Side-chain swaps in a minibinder against a bacterial helix-hairpin-helix protein

The starting design is a 91-residue minibinder that lays two helices against its target, a bacterial protein containing a class 1 helix-hairpin-helix DNA-binding motif.

Starting design: HMIIRRIRRIMPILIRRIEELYRIIDIYQQRMNALARRIKRARRGEGGVSPAELRRMERRLDELYEIDGRYFDEAYGLQKILVILDALANQ

Target: MQWIKHLFAAALLSVSLLAGAAEPTDAKINLNTATAAELTQLNGIGKAKAEAIVLFRKQQGGFKSVDELTQIKGIGAAIVDKNRARLTLE

Co-folded model of the target and the binder:
Amino acid sequence: MQWIKHLFAAALLSVSLLAGAAEPTDAKINLNTATAAELTQLNGIGKAKAEAIVLFRKQQGGFKSVDELTQIKGIGAAIVDKNRARLTLE
Amino acid sequence: HMIIRRIRRIMPILIRRIEELYRIIDIYQQRMNALARRIKRARRGEGGVSPAELRRMERRLDELYEIDGRYFDEAYGLQKILVILDALANQ
Repeated sequence: MQWIKHLFAAALLSVSLLAGAAEPTDAKINLNTATAAELTQLNGIGKAKAEAIVLFRKQQGGFKSVDELTQIKGIGAAIVDKNRARLTLE
Repeated sequence: HMIIRRIRRIMPILIRRIEELYRIIDIYQQRMNALARRIKRARRGEGGVSPAELRRMERRLDELYEIDGRYFDEAYGLQKILVILDALANQ
């Protein structure tokens, strides 16, 4: 059962960017620089999914495409498609 | 010593719950993906879907997002606990 541990092992060590202030925004959200708080403004993305996105980004060295979000357990095509117009990689 | 053995006894229970939660999440993700495809086709005029029916489909997709999010929050929280317990049990 290493896949569960592997996905989140670094989260414990890297810690918490759980700074609490979510800011509303009409601008696109940069998937490669956004904070977990900023990511929670996406449809279907709560605190847990936002933290998982930040962790995945750190482990992979950044996102090369928005579709890589679907490699995160619990983030599927429906969520990605819903948010695609609001996301950028810059 | 004694605490570590208790941790090692609890960990399989936690793993089984996490696995169950991800099976549930997969089911909801499949439903969300299928509904999203139906909505996309309906917006293109396929299938004779009325505007009222399309709005109902969109509301249902939002409901599925909320349900999926609650299950994922629990799974993610338990995974964070599991990582801590694993670190303690191996140090």

From the binder's first helix, Y22 and D26 meet target K73, M32 rests on target I79, and Q29 and N33 hydrogen-bond to the target backbone at G74, G76 and A78. From the second helix, Y65 lies near target I79, while F72 and Y76 gather around target A48. Binder D62, D68 and K80 form salt bridges with target K82, K49 and E51, respectively.

All structures and binding effects here come from computation, not experiment. Each candidate is made from and compared with the working design, meaning the best so far, which at first is the starting design.

1. Binder Y76 rests on target A48, E51 and A52, while binder I84 has no steady contact. Does Y76H/I84E compromise predicted binding? Prediction: Yes, it does. The candidate cannot be placed reliably on the target. A smaller, more polar ring may cover this patch less well, but the new charge at 84 could also be responsible.

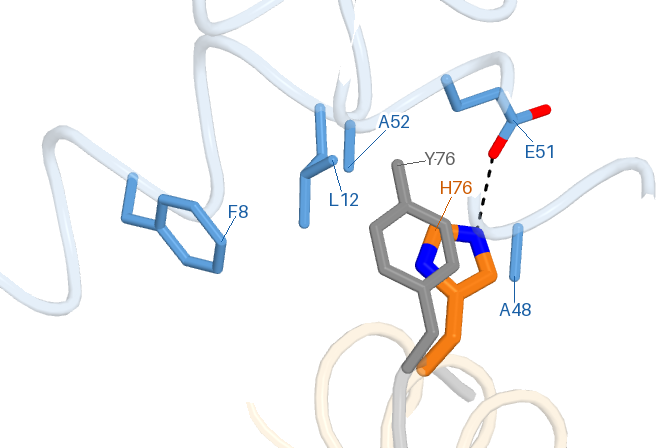
Y76H is shown near target F8, A48, E51 and A52, with the old side chain gray, the new one orange and target residues blue. Here and below, any dashes link polar atoms that lie close in one sampled model; a bond that most other predictions lack is treated as absent in the text.

2. Binder Y22, in the first helix, lies against K73 in a target loop. If you try Y22I, what outcome would you anticipate? Prediction: A decline. No dependable bound arrangement emerges. A flat ring can lie along a lysine's carbon chain, and the shorter, branched isoleucine probably does this poorly.

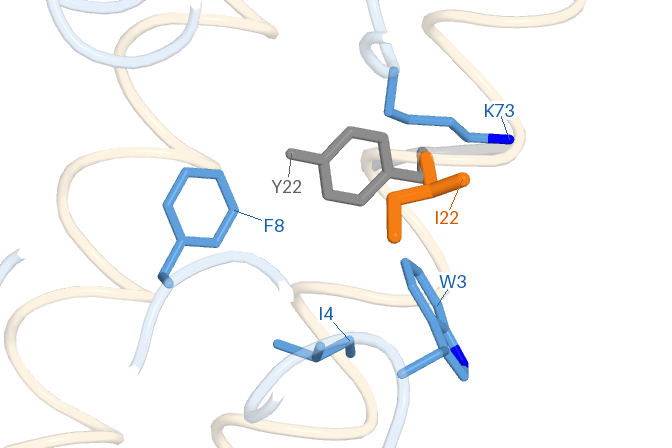
Y22I is laid onto the earlier design's pose beside target W3, I4, F8 and K73.

3. Consider D26F, at the binder aspartate that forms a salt bridge with target K73. Does it raise, lower or preserve modelled binding? Prediction: It lowers it. The binder's position becomes uncertain. Phenylalanine has no charge to pair with the lysine, which is a likely cause.

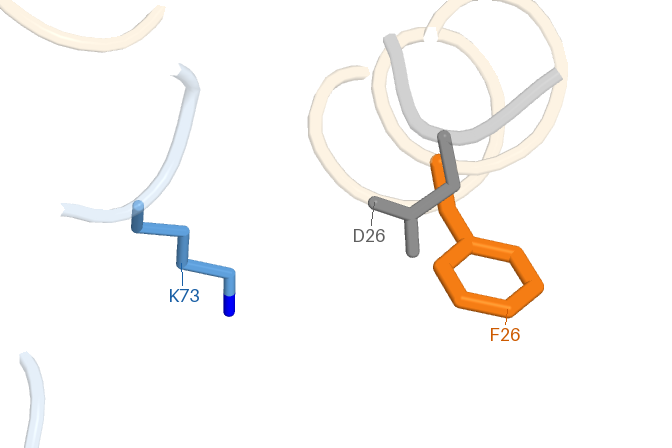
D26F is shown beside target K73.

4. D26W replaces the same partner of target K73 with tryptophan. Is this candidate worth synthesizing if the goal is tighter binding? Prediction: No, it is expected to bind worse. It finds no convincing fit. Tryptophan can attract a cation to its ring face, but here that apparently does not make up for the salt bridge.

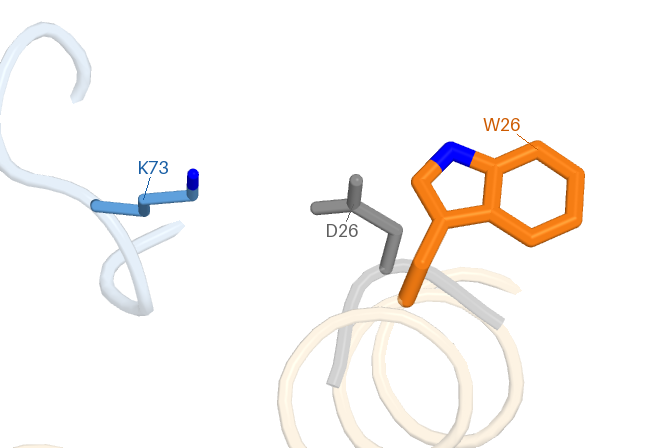
Target K73 is drawn next to the D26W swap.

5. D26I/A87S puts isoleucine opposite target K73 and changes a second-helix alanine that has no regular target partner. Does it leave predicted affinity intact? Prediction: No, affinity drops. The complex is too uncertain to read contacts from. Loss of the charge pair would fit the earlier swaps at 26, though an effect of A87S cannot be excluded.

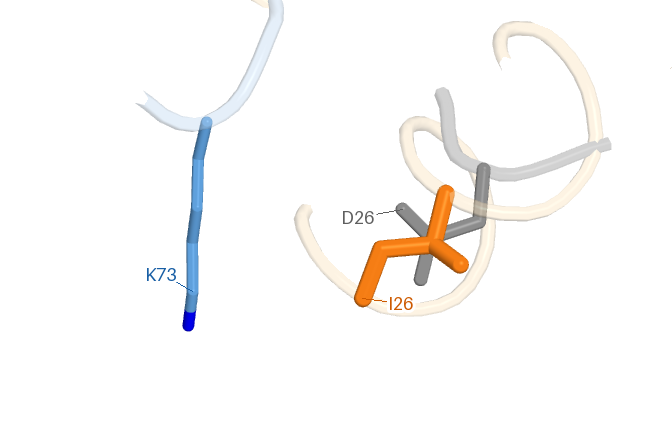
D26I appears with target K73.

6. Binder F72 sits against target A48, K49, K73 and G74, spanning a helix and a loop. Is F72E harmful or helpful? Prediction: Harmful, apparently. No trustworthy placement results. Glutamate might seem to suit the nearby lysines, but the site probably depends more on a broad nonpolar surface than on another charge.

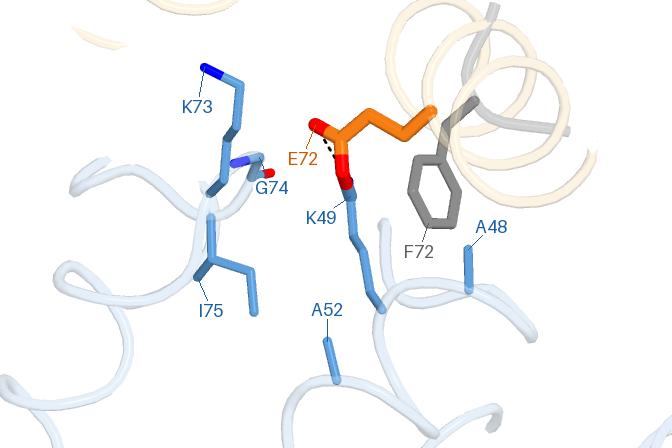
F72E is shown among target A48, K49, K73 and G74.

7. Binder N33 hydrogen-bonds to the backbone of target A78, and binder D73 touches target A48. Does N33L/D73W compromise computed binding? Prediction: Yes, it compromises it. How the candidate sits is unresolved. Leucine's side chain cannot make the hydrogen bond, and tryptophan may crowd its neighbours, so either swap could be the cause.

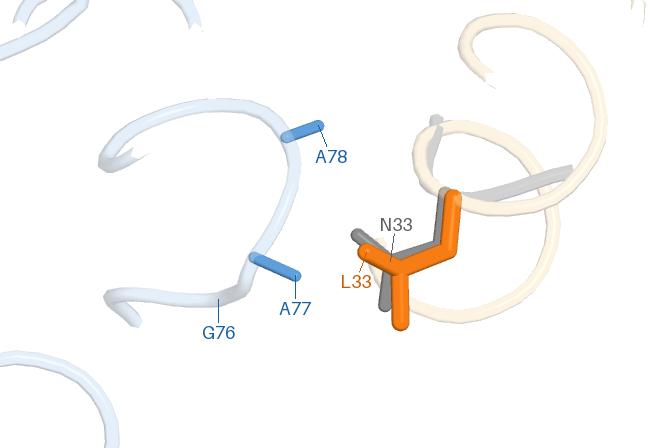
N33L is overlaid on the earlier design's pose near target G76, A77 and A78.

8. Binder E19, in the first helix, makes no lasting contact with the target. What would you expect from E19Y? Prediction: A decline. The binder no longer has a well-defined place on the target. The contacts do not explain this result.

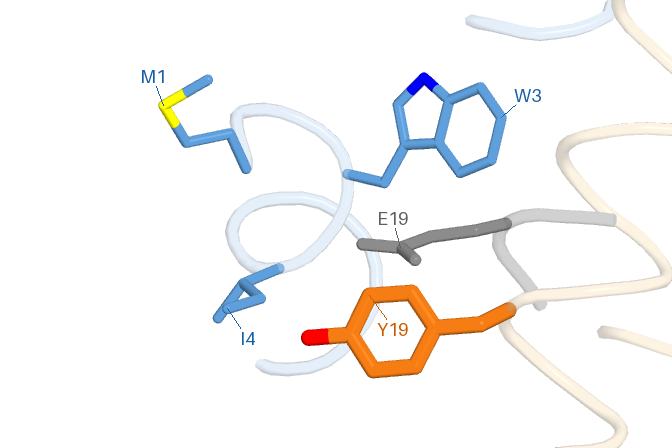
E19Y is shown with target M1, W3 and I4.

9. Binder Y22 and F72 both touch target K73, and the latter also meets target A48, K49 and G74. Consider Y22F/F72Y, which removes a hydroxyl from one ring and adds one to the other. Does predicted binding rise, fall or hold? Prediction: It falls. The new contacts cannot be assigned with confidence. Burying a hydroxyl at 72 or losing one at 22 may be costly, and the pair does not reveal which.

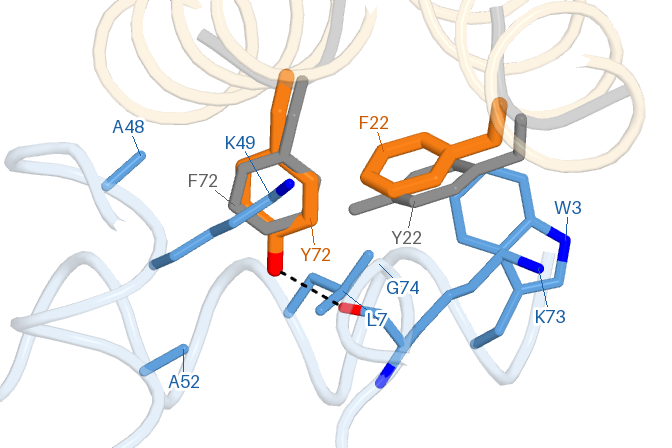
F72Y and Y22F appear with target W3, A48, K49, K73 and G74.

10. Y22Q trades the binder ring lying on target K73 for a flexible amide. Is it worth making for tighter binding? Prediction: No, it is expected to bind worse. Its docking is indefinite. Together with Y22I, this suggests that neither a nonpolar nor a polar side chain readily stands in for the tyrosine ring.

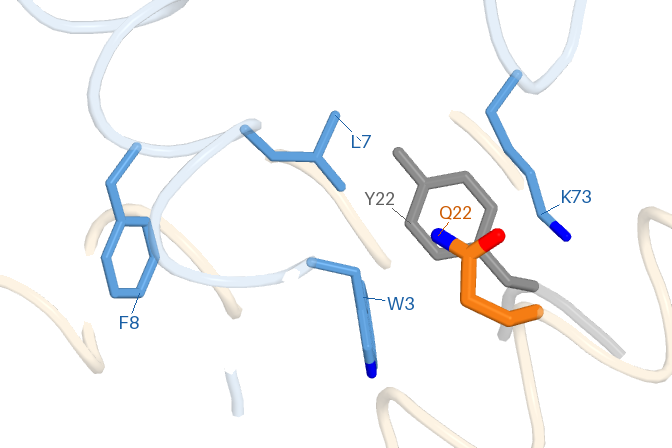
Y22Q is shown near target W3, L7, F8 and K73.

11. E19Q/D26T neutralizes two binder acids, the first without a steady partner and the second paired with target K73. Does modelled affinity stay intact? Prediction: No, it drops. No clear binding mode appears. The missing salt bridge is again plausible, but E19Y shows that a swap at 19 can matter by itself.

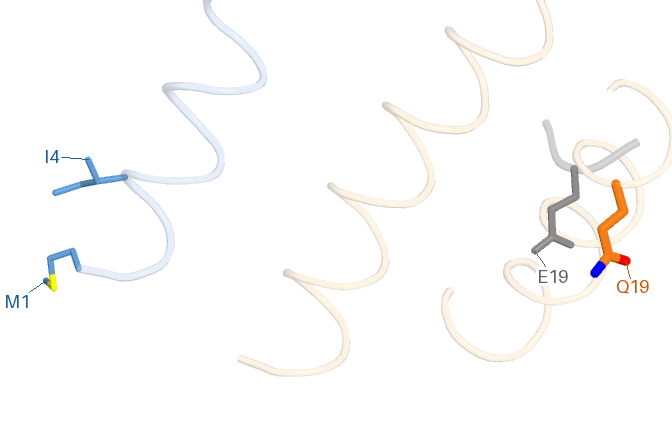
E19Q is drawn beside target M1 and I4.

12. Binder I15, in the first helix, has no consistent contact with the target. Is I15M harmful or helpful? Prediction: Neither, apparently. The methionine reaches target M1, but touching a chain end that is probably mobile seems to add little. The starting design remains the working design.

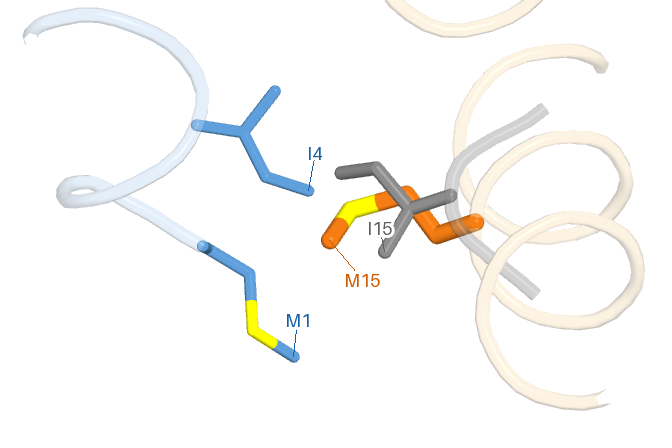
I15M is shown with target M1 and I4.

13. Binder N33 bonds to the backbone of target A78, and binder Y76 covers target A48, E51 and A52. Does N33L/Y76V compromise predicted binding? Prediction: Yes, it does. The candidate lacks a reliable bound structure. A lost hydrogen bond and valine's short reach are both possible causes, and neither swap is tested alone.

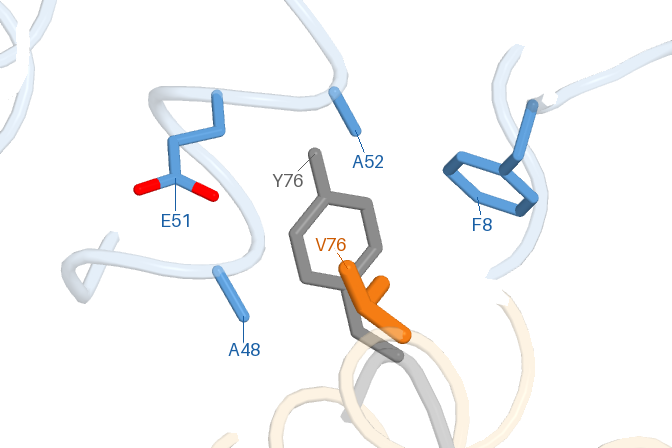
Y76V is laid onto the earlier design's pose by target F8, A48, E51 and A52.

14. Y76F removes only the hydroxyl from the binder ring on target A48, E51 and A52. What outcome would you anticipate? Prediction: An improvement. Phenylalanine keeps those contacts and adds target F8, while binder Q29 settles against target G74. A fully nonpolar ring probably suits these alanine and phenylalanine neighbours better. Y76F enters the working design.

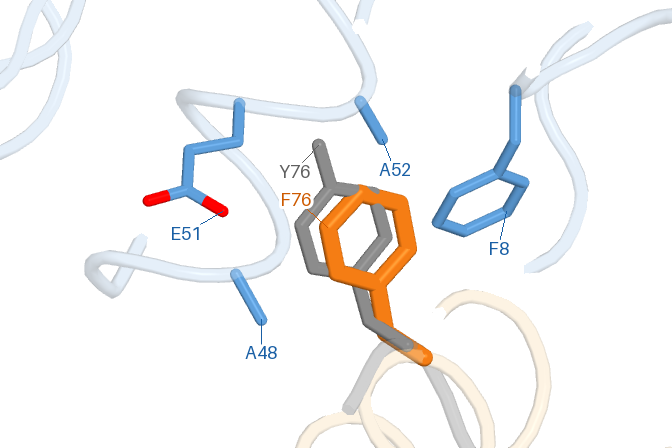
Y76F is shown among target F8, A48, E51 and A52.

15. In the new working design, binder Y65 rests on target I79. Consider Y65M. Does it raise, lower or preserve computed binding? Prediction: It raises it greatly. Methionine lies against target N43 and K82 instead. Tyrosine, perhaps because of its hydroxyl, may fit awkwardly where a nonpolar side chain can settle, though the contacts alone do not explain so large a gain. Y65M is carried forward.

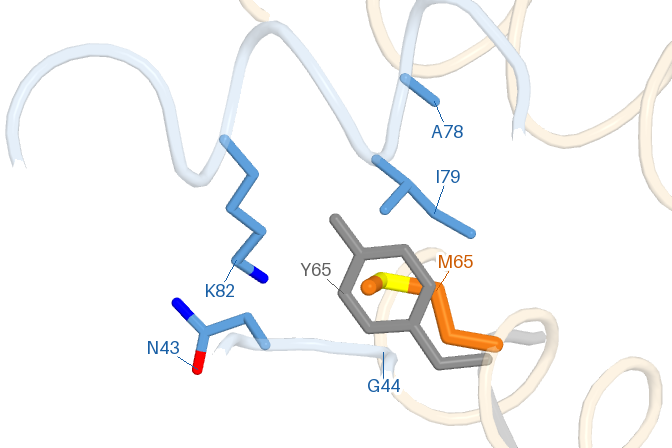
Y65M appears with target N43, G44, A78, I79 and K82.

16. Binder Q29 touches target G74 and hydrogen-bonds to the backbone there and at G76, while binder M65 meets target N43 and K82. Is Q29N/M65F worth synthesizing for tighter binding? Prediction: Yes, likely so, as modelled binding improves. N29 keeps the backbone bonds, and F65 nestles against target G44, A78, I79 and K82. Binder I25 now touches target G74. Meanwhile, binder M32 leaves target I79, binder D62 loses its salt bridge to target K82, and binder R43 brings a like charge near that lysine. The shorter amide may draw the loop closer and the ring may fill its site better, but their contributions cannot be separated. Both swaps join the working design.

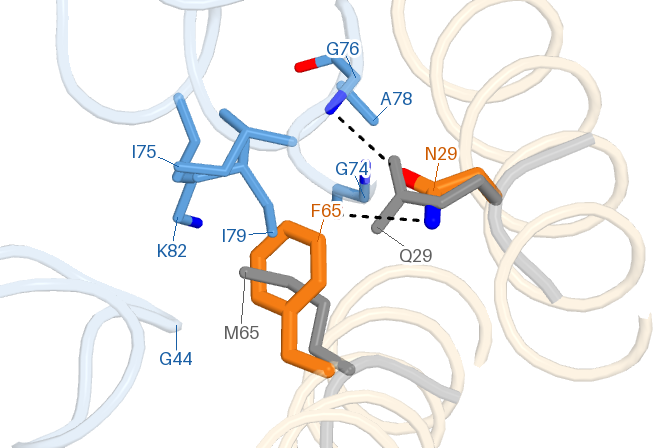
M65F and Q29N are shown with target G44, G74, G76, A78, I79 and K82.

17. Binder F76 covers target F8, A48, E51 and A52. Does F76N leave predicted affinity intact? Prediction: No, it drops sharply. Asparagine retains only target A48. Binder I25 and N29 also lose their hold on target G74, and binder F72 parts from target A52. The ring probably helps seat the whole interface, which a small polar group cannot do. F76 stays.

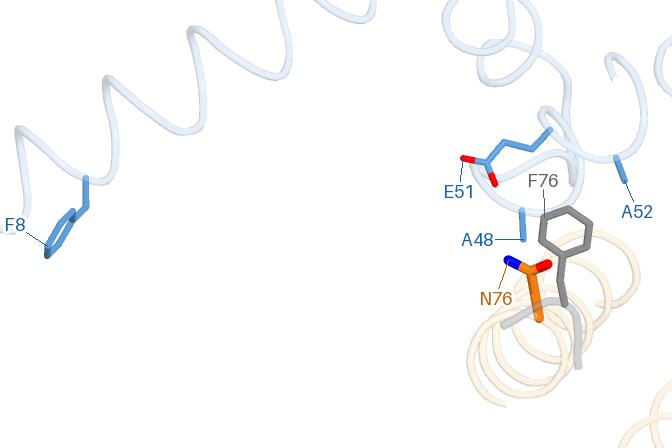
F76N is drawn near target F8, A48, E51 and A52.

18. Binder Q79, in the second helix, leans on I4 and F8 of the target's N-terminal helix. Is Q79Y harmful or helpful? Prediction: Harmful, apparently. Tyrosine instead touches target L7 and hydrogen-bonds to its backbone. The ring may be too bulky for the glutamine's place, and the new bond seems not to repay the lost packing. Q79 is kept.

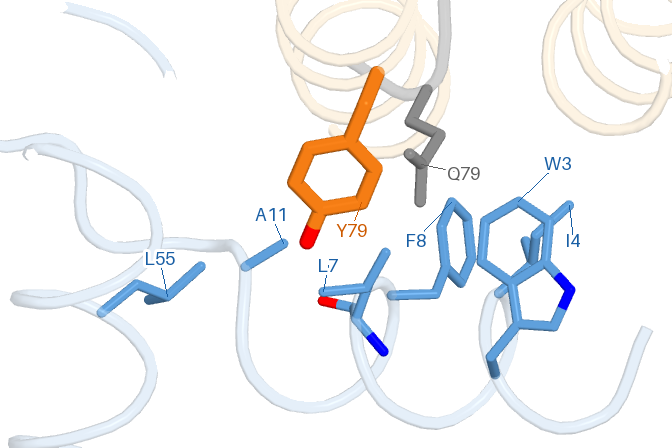
Q79Y is shown with target I4, L7, F8 and A11.

19. In the current working design, binder D26 no longer has a steady target partner. Does D26Q compromise predicted binding? Prediction: No, it roughly matches the working design, which stays as it is. Glutamine makes no lasting contact either. The earlier swaps at 26 removed a salt bridge, whereas here there appears to be none to lose, although glutamine may also be a gentler replacement.

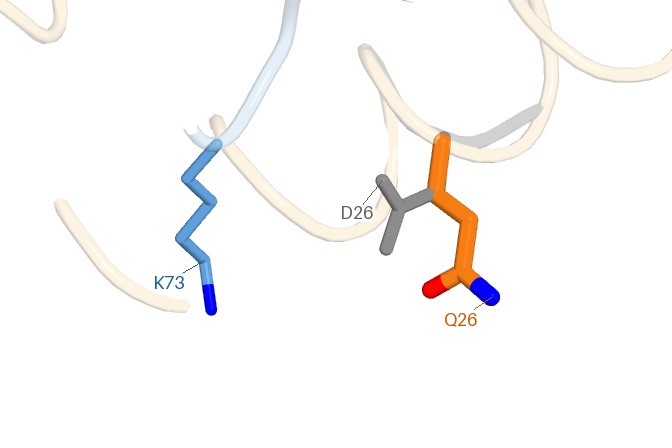
D26Q is shown beside target K73.

The best design overall carries Q29N/Y65F/Y76F. It is predicted to bind far better than the start, and its interface is modelled with confidence.

Final design: HMIIRRIRRIMPILIRRIEELYRIIDIYNQRMNALARRIKRARRGEGGVSPAELRRMERRLDELFEIDGRYFDEAFGLQKILVILDALANQ

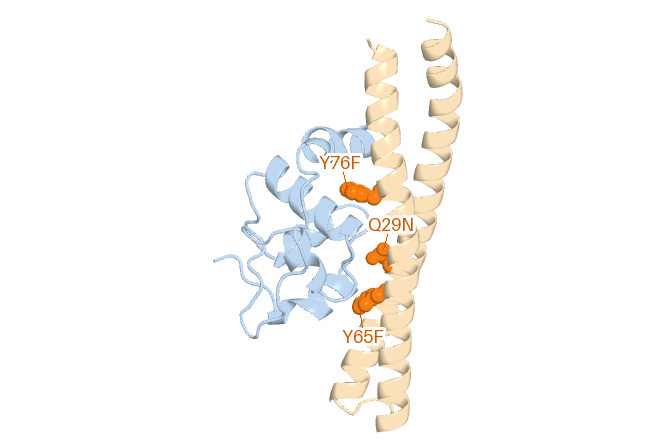
The whole final complex is shown with the target pale blue, the binder pale orange and the side chains that differ from the start as orange spheres.

The predictions favor a row of nonpolar rings on the binder's second helix. F76 covers target F8, A48, E51 and A52, F72 spans target A48, K49, A52 and G74, and F65 sits by target G44, A78, I79 and K82. Phenylalanine outranks tyrosine at 76. At 65, methionine far outranks tyrosine, and phenylalanine does better still when accompanied by Q29N.

On the first helix, they favor tyrosine at 22 against target K73, and amides at 29 and 33 that can bond to the target backbone at G74, G76 and A78, though neither amide is tested alone. Around this core, the best model pairs binder D68, K80 and D86 with target K49, E51 and K5, and rests binder Q79 and V83 on the target's N-terminal helix.

The predictions argue against small or polar side chains at binder position 76, an acid at 72, tyrosine at 19 or 79, and losing the ring at 22. They also disfavor hydrophobic replacements for binder D26 where it pairs with target K73, while glutamine is tolerated there in a design without that salt bridge.